User: The binder covers a largely hydrophobic surface of helices, loops and a short strand on a bacterial IS110 family transposase.

Target: MNGIGIDVSKRQLDVGTTDGQTLQVSNSRSGFAELDLWLQGHPAVQIVLEATGGYEQPVLDFLHNAGHPVVRANALRARRLAQGMGQIAKTDRLDAYALAQMAALVKLPSYQPLEPWQRKMREFVRARRQ

Starting minibinder: MSDEDEEEKLLLYYKWIMIIQVTLEEFKDYLSLEQLEKLAKILEKIIKKLKKSKGDSEDKEKLYKEAKKALKQVRKIIEEKRKEKEKS

The two are predicted to dock like this:
């Protein structure tokens, strides 16, 4: 055991573990509270979720602030492989189970939000570079 | 029936190849040699199983090619990290 994956969409979070447990909650503050309660009953080493163009940011920050070790992964190139595989790849996304397996496979660097001054510094540097 | 069992196996191999590819593309610099060798062993097992059950399926051929590409990538990263250790 010991991996949790979260498949993030606009309205829903689909959660799965390496041992097959599942949870679906809304992608909202009330859903995050439900998720946090559920996570207290399921101690995990790592949570992996997939970047979804910003829909993941609120739950990512919530999980970090609640003290959960969460990793954001970008699976866009793997989705291009999925689209090329025809009938095998009936979904174009890593499901929560696949993300949970990734979370159990190796220790990955946890998400760290930037401090406000670090955000301003990053934006300043980007403007100087163009 | 046997065809359905084969499709489930191919889906499983596909998911593992994807997991490993994402892990390498996003996090290769954070992986130890031990972790990289673990990924390589998973890919080697998948390749062996695909080779034994290799038939006329286009999906099998594509998975075999992708698993070999990923294994080559993992081995390249392993070699690069070993050279870095020898220089220190």
């Amino acid at each position: 055991m010991n991996g949790i994956g979260i498949d993030v969409s606009k309205r829903q979070l689909d959660v799965g573990t390496t041992d097959g447990q599942t949870l679906q909650v809304s992608n909202s503050r009330s859903g995050f509270a439900e998720l946090d309660l559920w996570l207290q009953g399921h101690p995990a080493v790592q949570i992996v979720l997939e970047a979804t163009g910003g829909y993941e940011q609120p739950v990512l920050d919530f999980l970090h602030n609640a003290g959960h070790p969460v990793v954001r992964a970008n699976a866009l190139r793997a989705r291009r492989l999925a689209q090329g595989m025809g009938q095998i790849a009936k979904t174009d996304r890593l499901d929560a189970y696949a993300l949970a397996q990734m979370a159990a496979l190796v220790k990955l660097p946890s998400y760290q939000p930037l401090e406000p001054w670090q955000r301003k510094m990053r934006e300043f540097v980007r403007a100087r570079r163009q | 029936m046997s065809d359905e069992d084969e499709e489930e196996k191919l889906l499983l191999y596909y998911k593992w190849i994807m997991i490993i590819q994402v892990t390498l593309e996003e996090f290769k610099d954070y992986l130890s040699l031990e972790q990289l060798e673990k990924l390589a062993k998973i890919l080697e097992k998948i390749i062996k199983k695909l080779k034994k059950s290799k038939g006329d399926s286009e999906d099998k051929e594509k998975l075999y090619k992708e698993a070999k590409k990923a294994l080559k990538q993992v081995r390249k990263i392993i070699e690069e990290k070993r050279k870095e250790k020898e220089k220190s």

How should I read the effects of mutating the binder?

Advisor: Every structure and every gain, loss or tie is computed rather than measured. Each step is compared with the baseline, the best design so far.

User: Is predicted binding preserved, improved or reduced by Y to D at position 14?

Advisor: Reduced. In the binder's first helix, Y14 rests against target L81, A82, M85, I88 and A89. Aspartate leaves no reliable pose, perhaps because a charge suits this greasy patch poorly. Y14 stays.

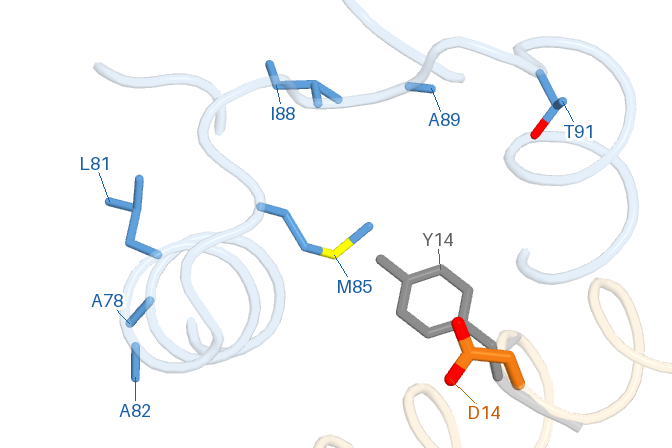
Y to D at position 14 near target M85 and I88, with the old side chain gray, the new orange and target residues blue. These views use one predicted model apiece and draw its polar contacts as dashes; the text follows the consensus of the predictions, so the two can differ.

User: Which way does predicted affinity move with K to M at position 15?

Advisor: Downward. Binder K15 forms a salt bridge with target D95, and the methionine variant cannot be placed confidently. This baseline may depend on that charge pair, and it keeps K15.

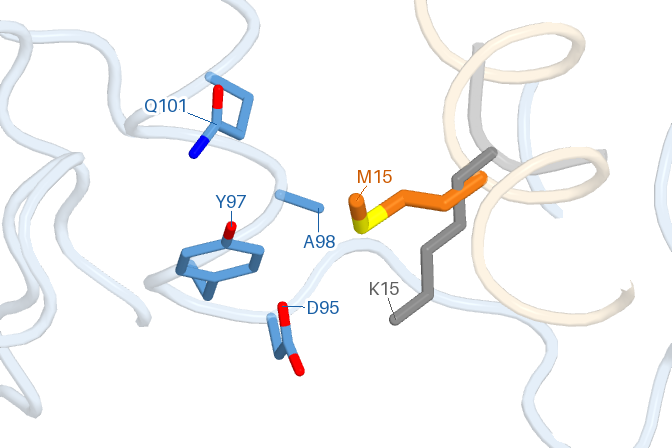
K to M at position 15, near target D95 and Y97.

User: For E to Q at position 25 with D to K at position 59, what is the direction of any change?

Advisor: Essentially none is predicted. Binder Q25 meets target R77 and hydrogen-bonds to the A78 backbone, while K59, in the third helix, reaches target Q87 as well as I88. The added contacts bring no clear benefit, and neither mutation is kept.

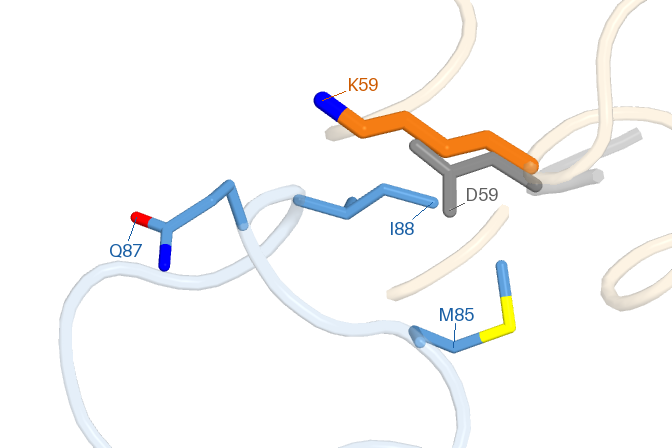
D to K at position 59, near target Q87 and I88.

User: How does binding fare after Q to Y at position 35?

Advisor: It is predicted to fall sharply. Q35, in the binder's second helix, touches target V106. Tyrosine leaves the pose uncertain, possibly because its ring is too bulky here, and is dropped.

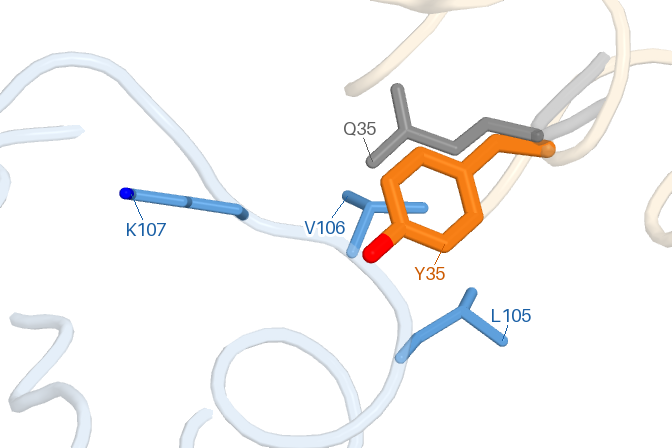
Q to Y at position 35, overlaid on the earlier pose near target V106.

User: Where does affinity go with L to I at position 10 and F to K at position 27?

Advisor: Far downward in the prediction. Binder L10 touches target I88, and F27 nestles among target V71, M102, L108 and P109. The variant has no dependable pose and is discarded. Lysine in that hydrophobic pocket is a plausible cause, though the mutations are not separated.

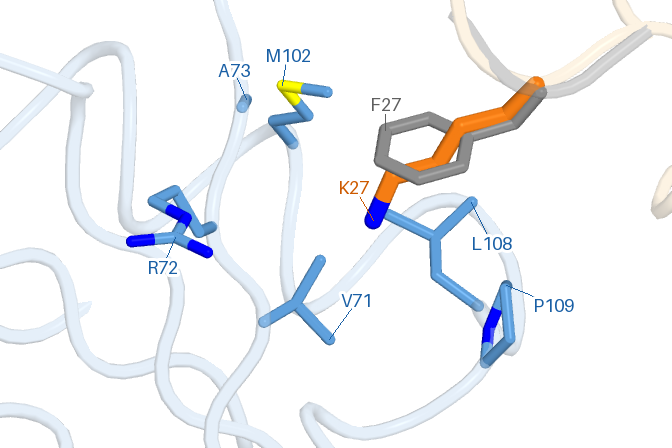
F to K at position 27, overlaid on the earlier pose near target V71 and M102.

User: For F to I at position 27 alone, which way does binding change?

Advisor: Predicted binding deteriorates greatly. Isoleucine is hydrophobic, yet gives no convincing pose. The pocket seems to need the reach and flat ring of phenylalanine, which stays.

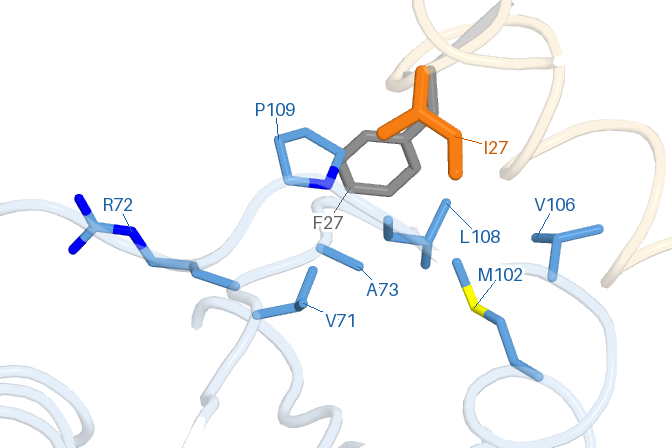
F to I at position 27, overlaid on the earlier pose near target L108 and P109.

User: Is binding preserved, improved or reduced by K to I at position 38?

Advisor: Greatly reduced, as modelled. Binder K38 lies against target L105 and hydrogen-bonds to its backbone. An isoleucine side chain cannot make that bond, which may contribute to the uncertain pose. K38 remains.

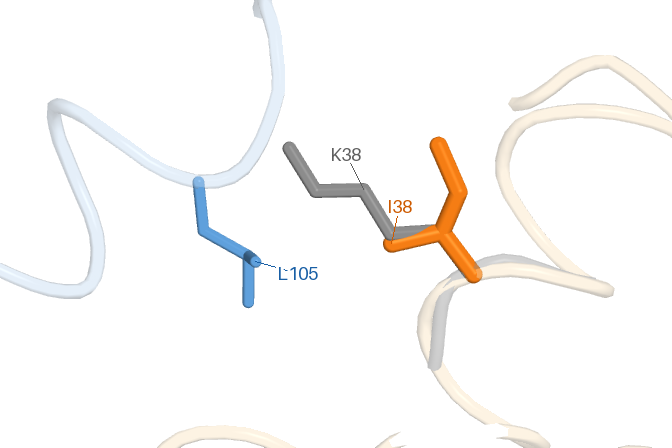
K to I at position 38, overlaid on the earlier pose near target L105.

User: Which way does affinity move with E to Y at position 25?

Advisor: Upward, by prediction. Binder E25 only grazes target R77, whereas tyrosine settles against it, probably because a broad ring offers arginine more surface. Y25 joins the baseline.

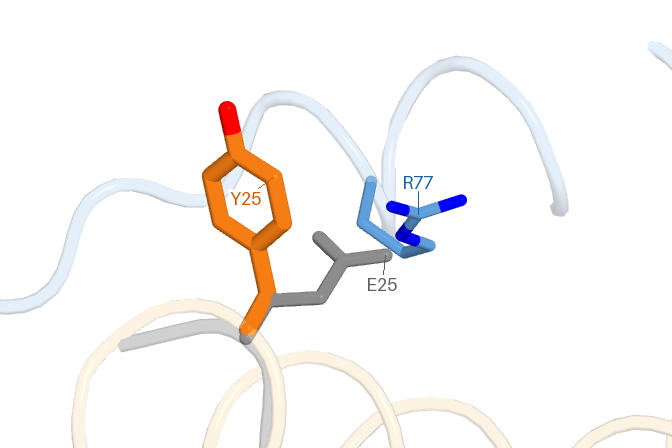
E to Y at position 25, beside target R77.

User: For L to K at position 11 with Q to D at position 35, is there a change in either direction?

Advisor: Predicted binding improves. Binder position 11 still touches target I88, and position 35 keeps target V106 and a hydrogen bond to the K107 backbone. Binder L39 gains target V106 and binder I42 gains L105, while K38 loses its hydrogen bond. The second helix may seat better, but neither mutation can be credited alone. Both carry forward.

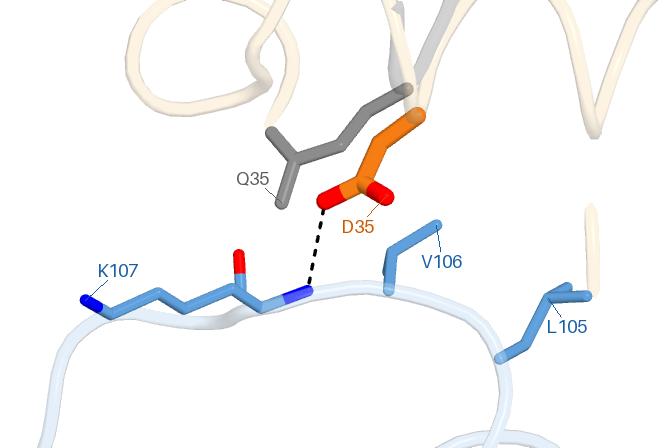
Q to D at position 35, near target V106 and K107.

User: What happens to binding after Y to Q at position 14 and K to G at position 28?

Advisor: It is predicted to be roughly preserved. Binder Q14 gives up the ring's packing and merely brushes target I88, while position 28 makes no lasting contact either way. New bonds from binder E26 to target N74 and R77 may compensate. The baseline stands.

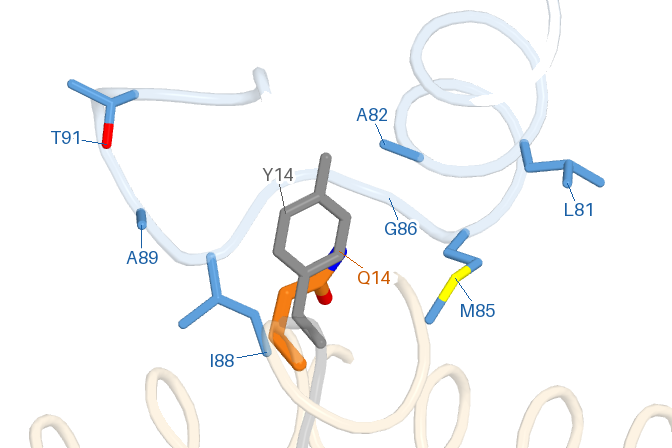
Y to Q at position 14, near target M85 and I88.

User: Where does affinity move with E to D at position 26?

Advisor: Predicted affinity stays put. The shorter acid keeps target N74, adds a hydrogen bond to its backbone and touches A73, without evident benefit. Binder E26 stays.

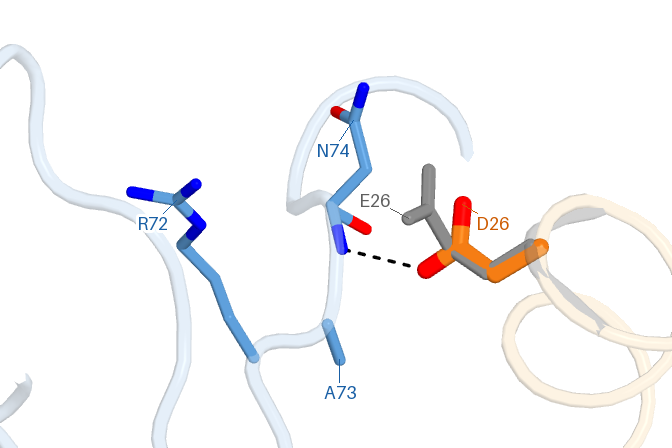
E to D at position 26, near target A73 and N74.

User: For K to M at position 15 on this baseline, what is the direction of any change?

Advisor: Upward: modelled binding improves, and M15 is kept. It trades the salt bridge to target D95 for packing against Y97, A98 and Q101, while binder W16 and K38 regain target L105. This mutation hurt before Y25, K11 and D35 arrived, so they may steady the complex enough for the trade to pay.

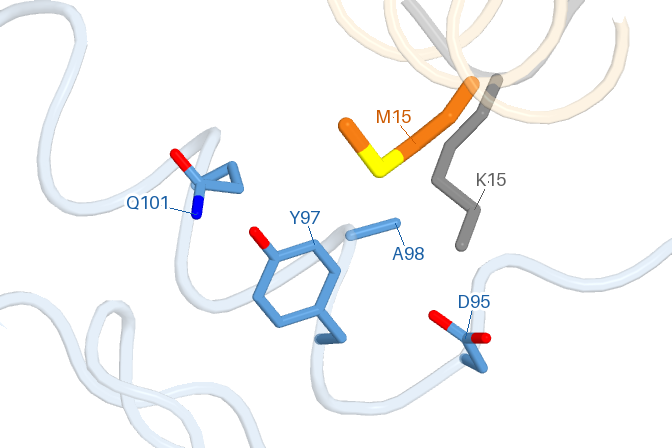
K to M at position 15, near target Y97, A98 and Q101.

User: Is binding preserved, improved or reduced by E to H at position 26?

Advisor: Reduced, in the prediction. Histidine keeps the contact with target N74 and adds a hydrogen bond to its backbone, so the contacts do not explain the loss. It is dropped.

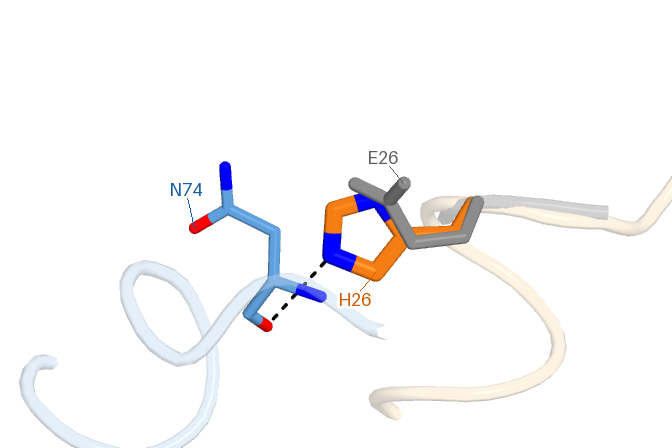
E to H at position 26, beside target N74.

User: Which way does affinity go with E to Q at position 26?

Advisor: Computed affinity stays about level. Glutamine touches target A73 and hydrogen-bonds to the R72 and N74 backbones, but binder Y25 loses target R77, perhaps offsetting this. E26 remains.

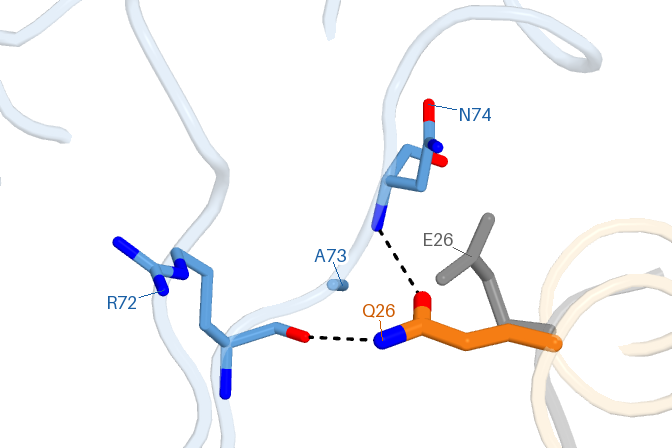
E to Q at position 26, near target R72, A73 and N74.

User: For M to W at position 15, how does binding shift, if at all?

Advisor: It is predicted to deteriorate steeply. Tryptophan keeps target A98 but leaves Y97 and Q101 for R93 and L94, and binder K38 loses target L105. The rigid ring probably cannot fit where flexible methionine does, so M15 stays.

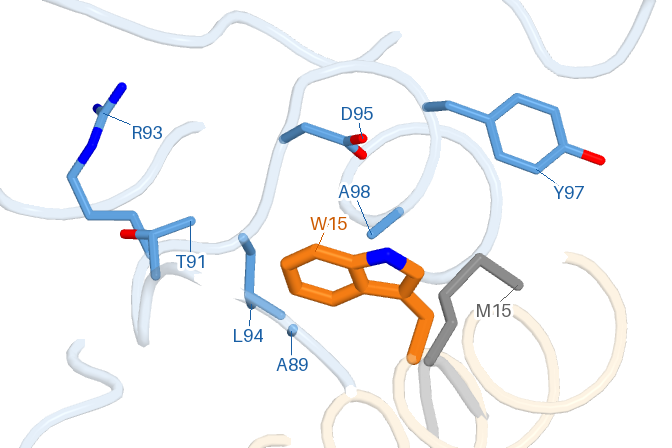
M to W at position 15, near target R93, L94 and A98.

User: How does binding fare with E to I at position 26 and F to L at position 27?

Advisor: Predicted binding is greatly reduced. The original residues cover target N74 and the pocket around M102, while the variant has no trustworthy pose and is set aside. Losing the ring fits the earlier results at position 27, though I26 may contribute.

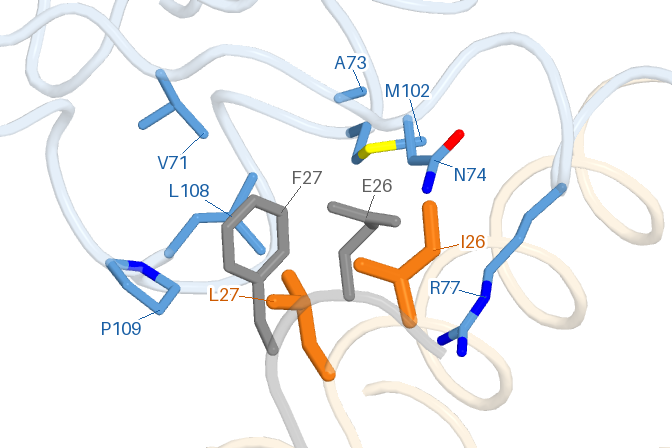
E to I at position 26 and F to L at position 27, near target N74 and M102.

User: Where does affinity move with Y to N at position 14?

Advisor: Hardly anywhere, as computed. Asparagine loses the contacts with target M85, I88 and A89, suggesting that this baseline can spare the ring. With no gain, Y14 stays.

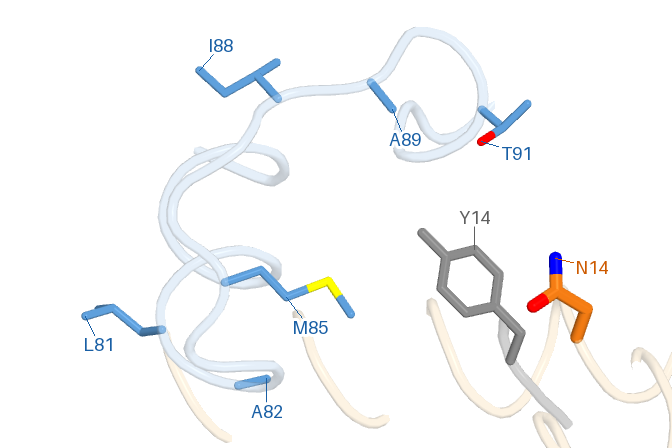
Y to N at position 14, near target M85, I88 and A89.

User: For W to S at position 16, what is the direction of any change?

Advisor: Strongly downward for predicted binding. Binder W16 covers target Q101 and L105, whereas serine makes no stable contact, and binder K38 also stops packing against L105. Serine is probably too small to cover this patch, and W16 stays.

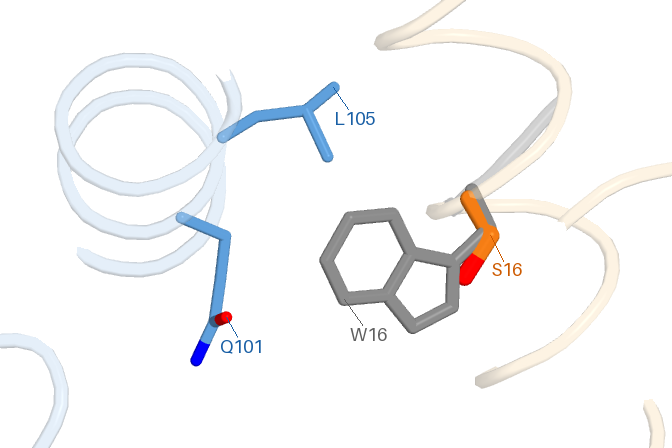
W to S at position 16, near target Q101 and L105.

User: Which design is best overall?

Advisor: The one carrying K11, M15, Y25 and D35. It has a confidently modelled interface and is predicted to bind far better than the start.

Final sequence: MSDEDEEEKLKLYYMWIMIIQVTLYEFKDYLSLEDLEKLAKILEKIIKKLKKSKGDSEDKEKLYKEAKKALKQVRKIIEEKRKEKEKS

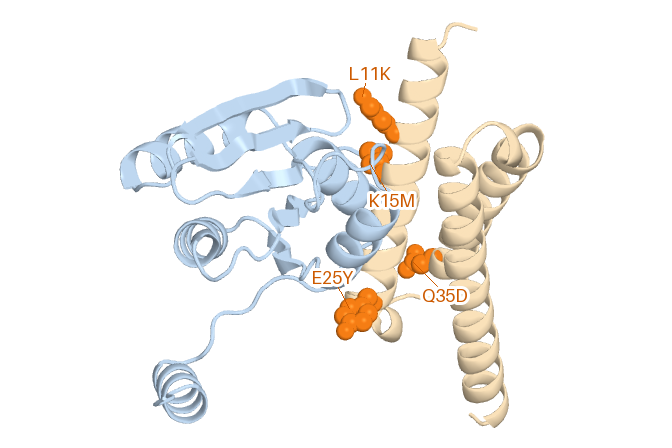
The final complex, with the target pale blue, the binder pale orange and the mutated side chains as orange spheres.

User: What does this target want from a binder?

Advisor: The predictions favor aromatic anchors: binder F27 in the pocket of target V71, M102, L108 and P109, and binder W16 over target Q101 and L105. They also favor tyrosine at 25 against target R77, lysine at 38 beside target L105 and, with the other retained mutations present, flexible methionine at 15 against target Y97 and A98. Binder K11 and D35 are supported only as a pair.

Binder position 14 tolerates neutral amides in the later baselines, and 26 accepts aspartate or glutamine, though extra hydrogen bonds there bring no predicted gain. The predictions argue against removing the rings at 16 and 27, and against aspartate at 14, tryptophan at 15, histidine at 26, tyrosine at 35 and isoleucine at 38.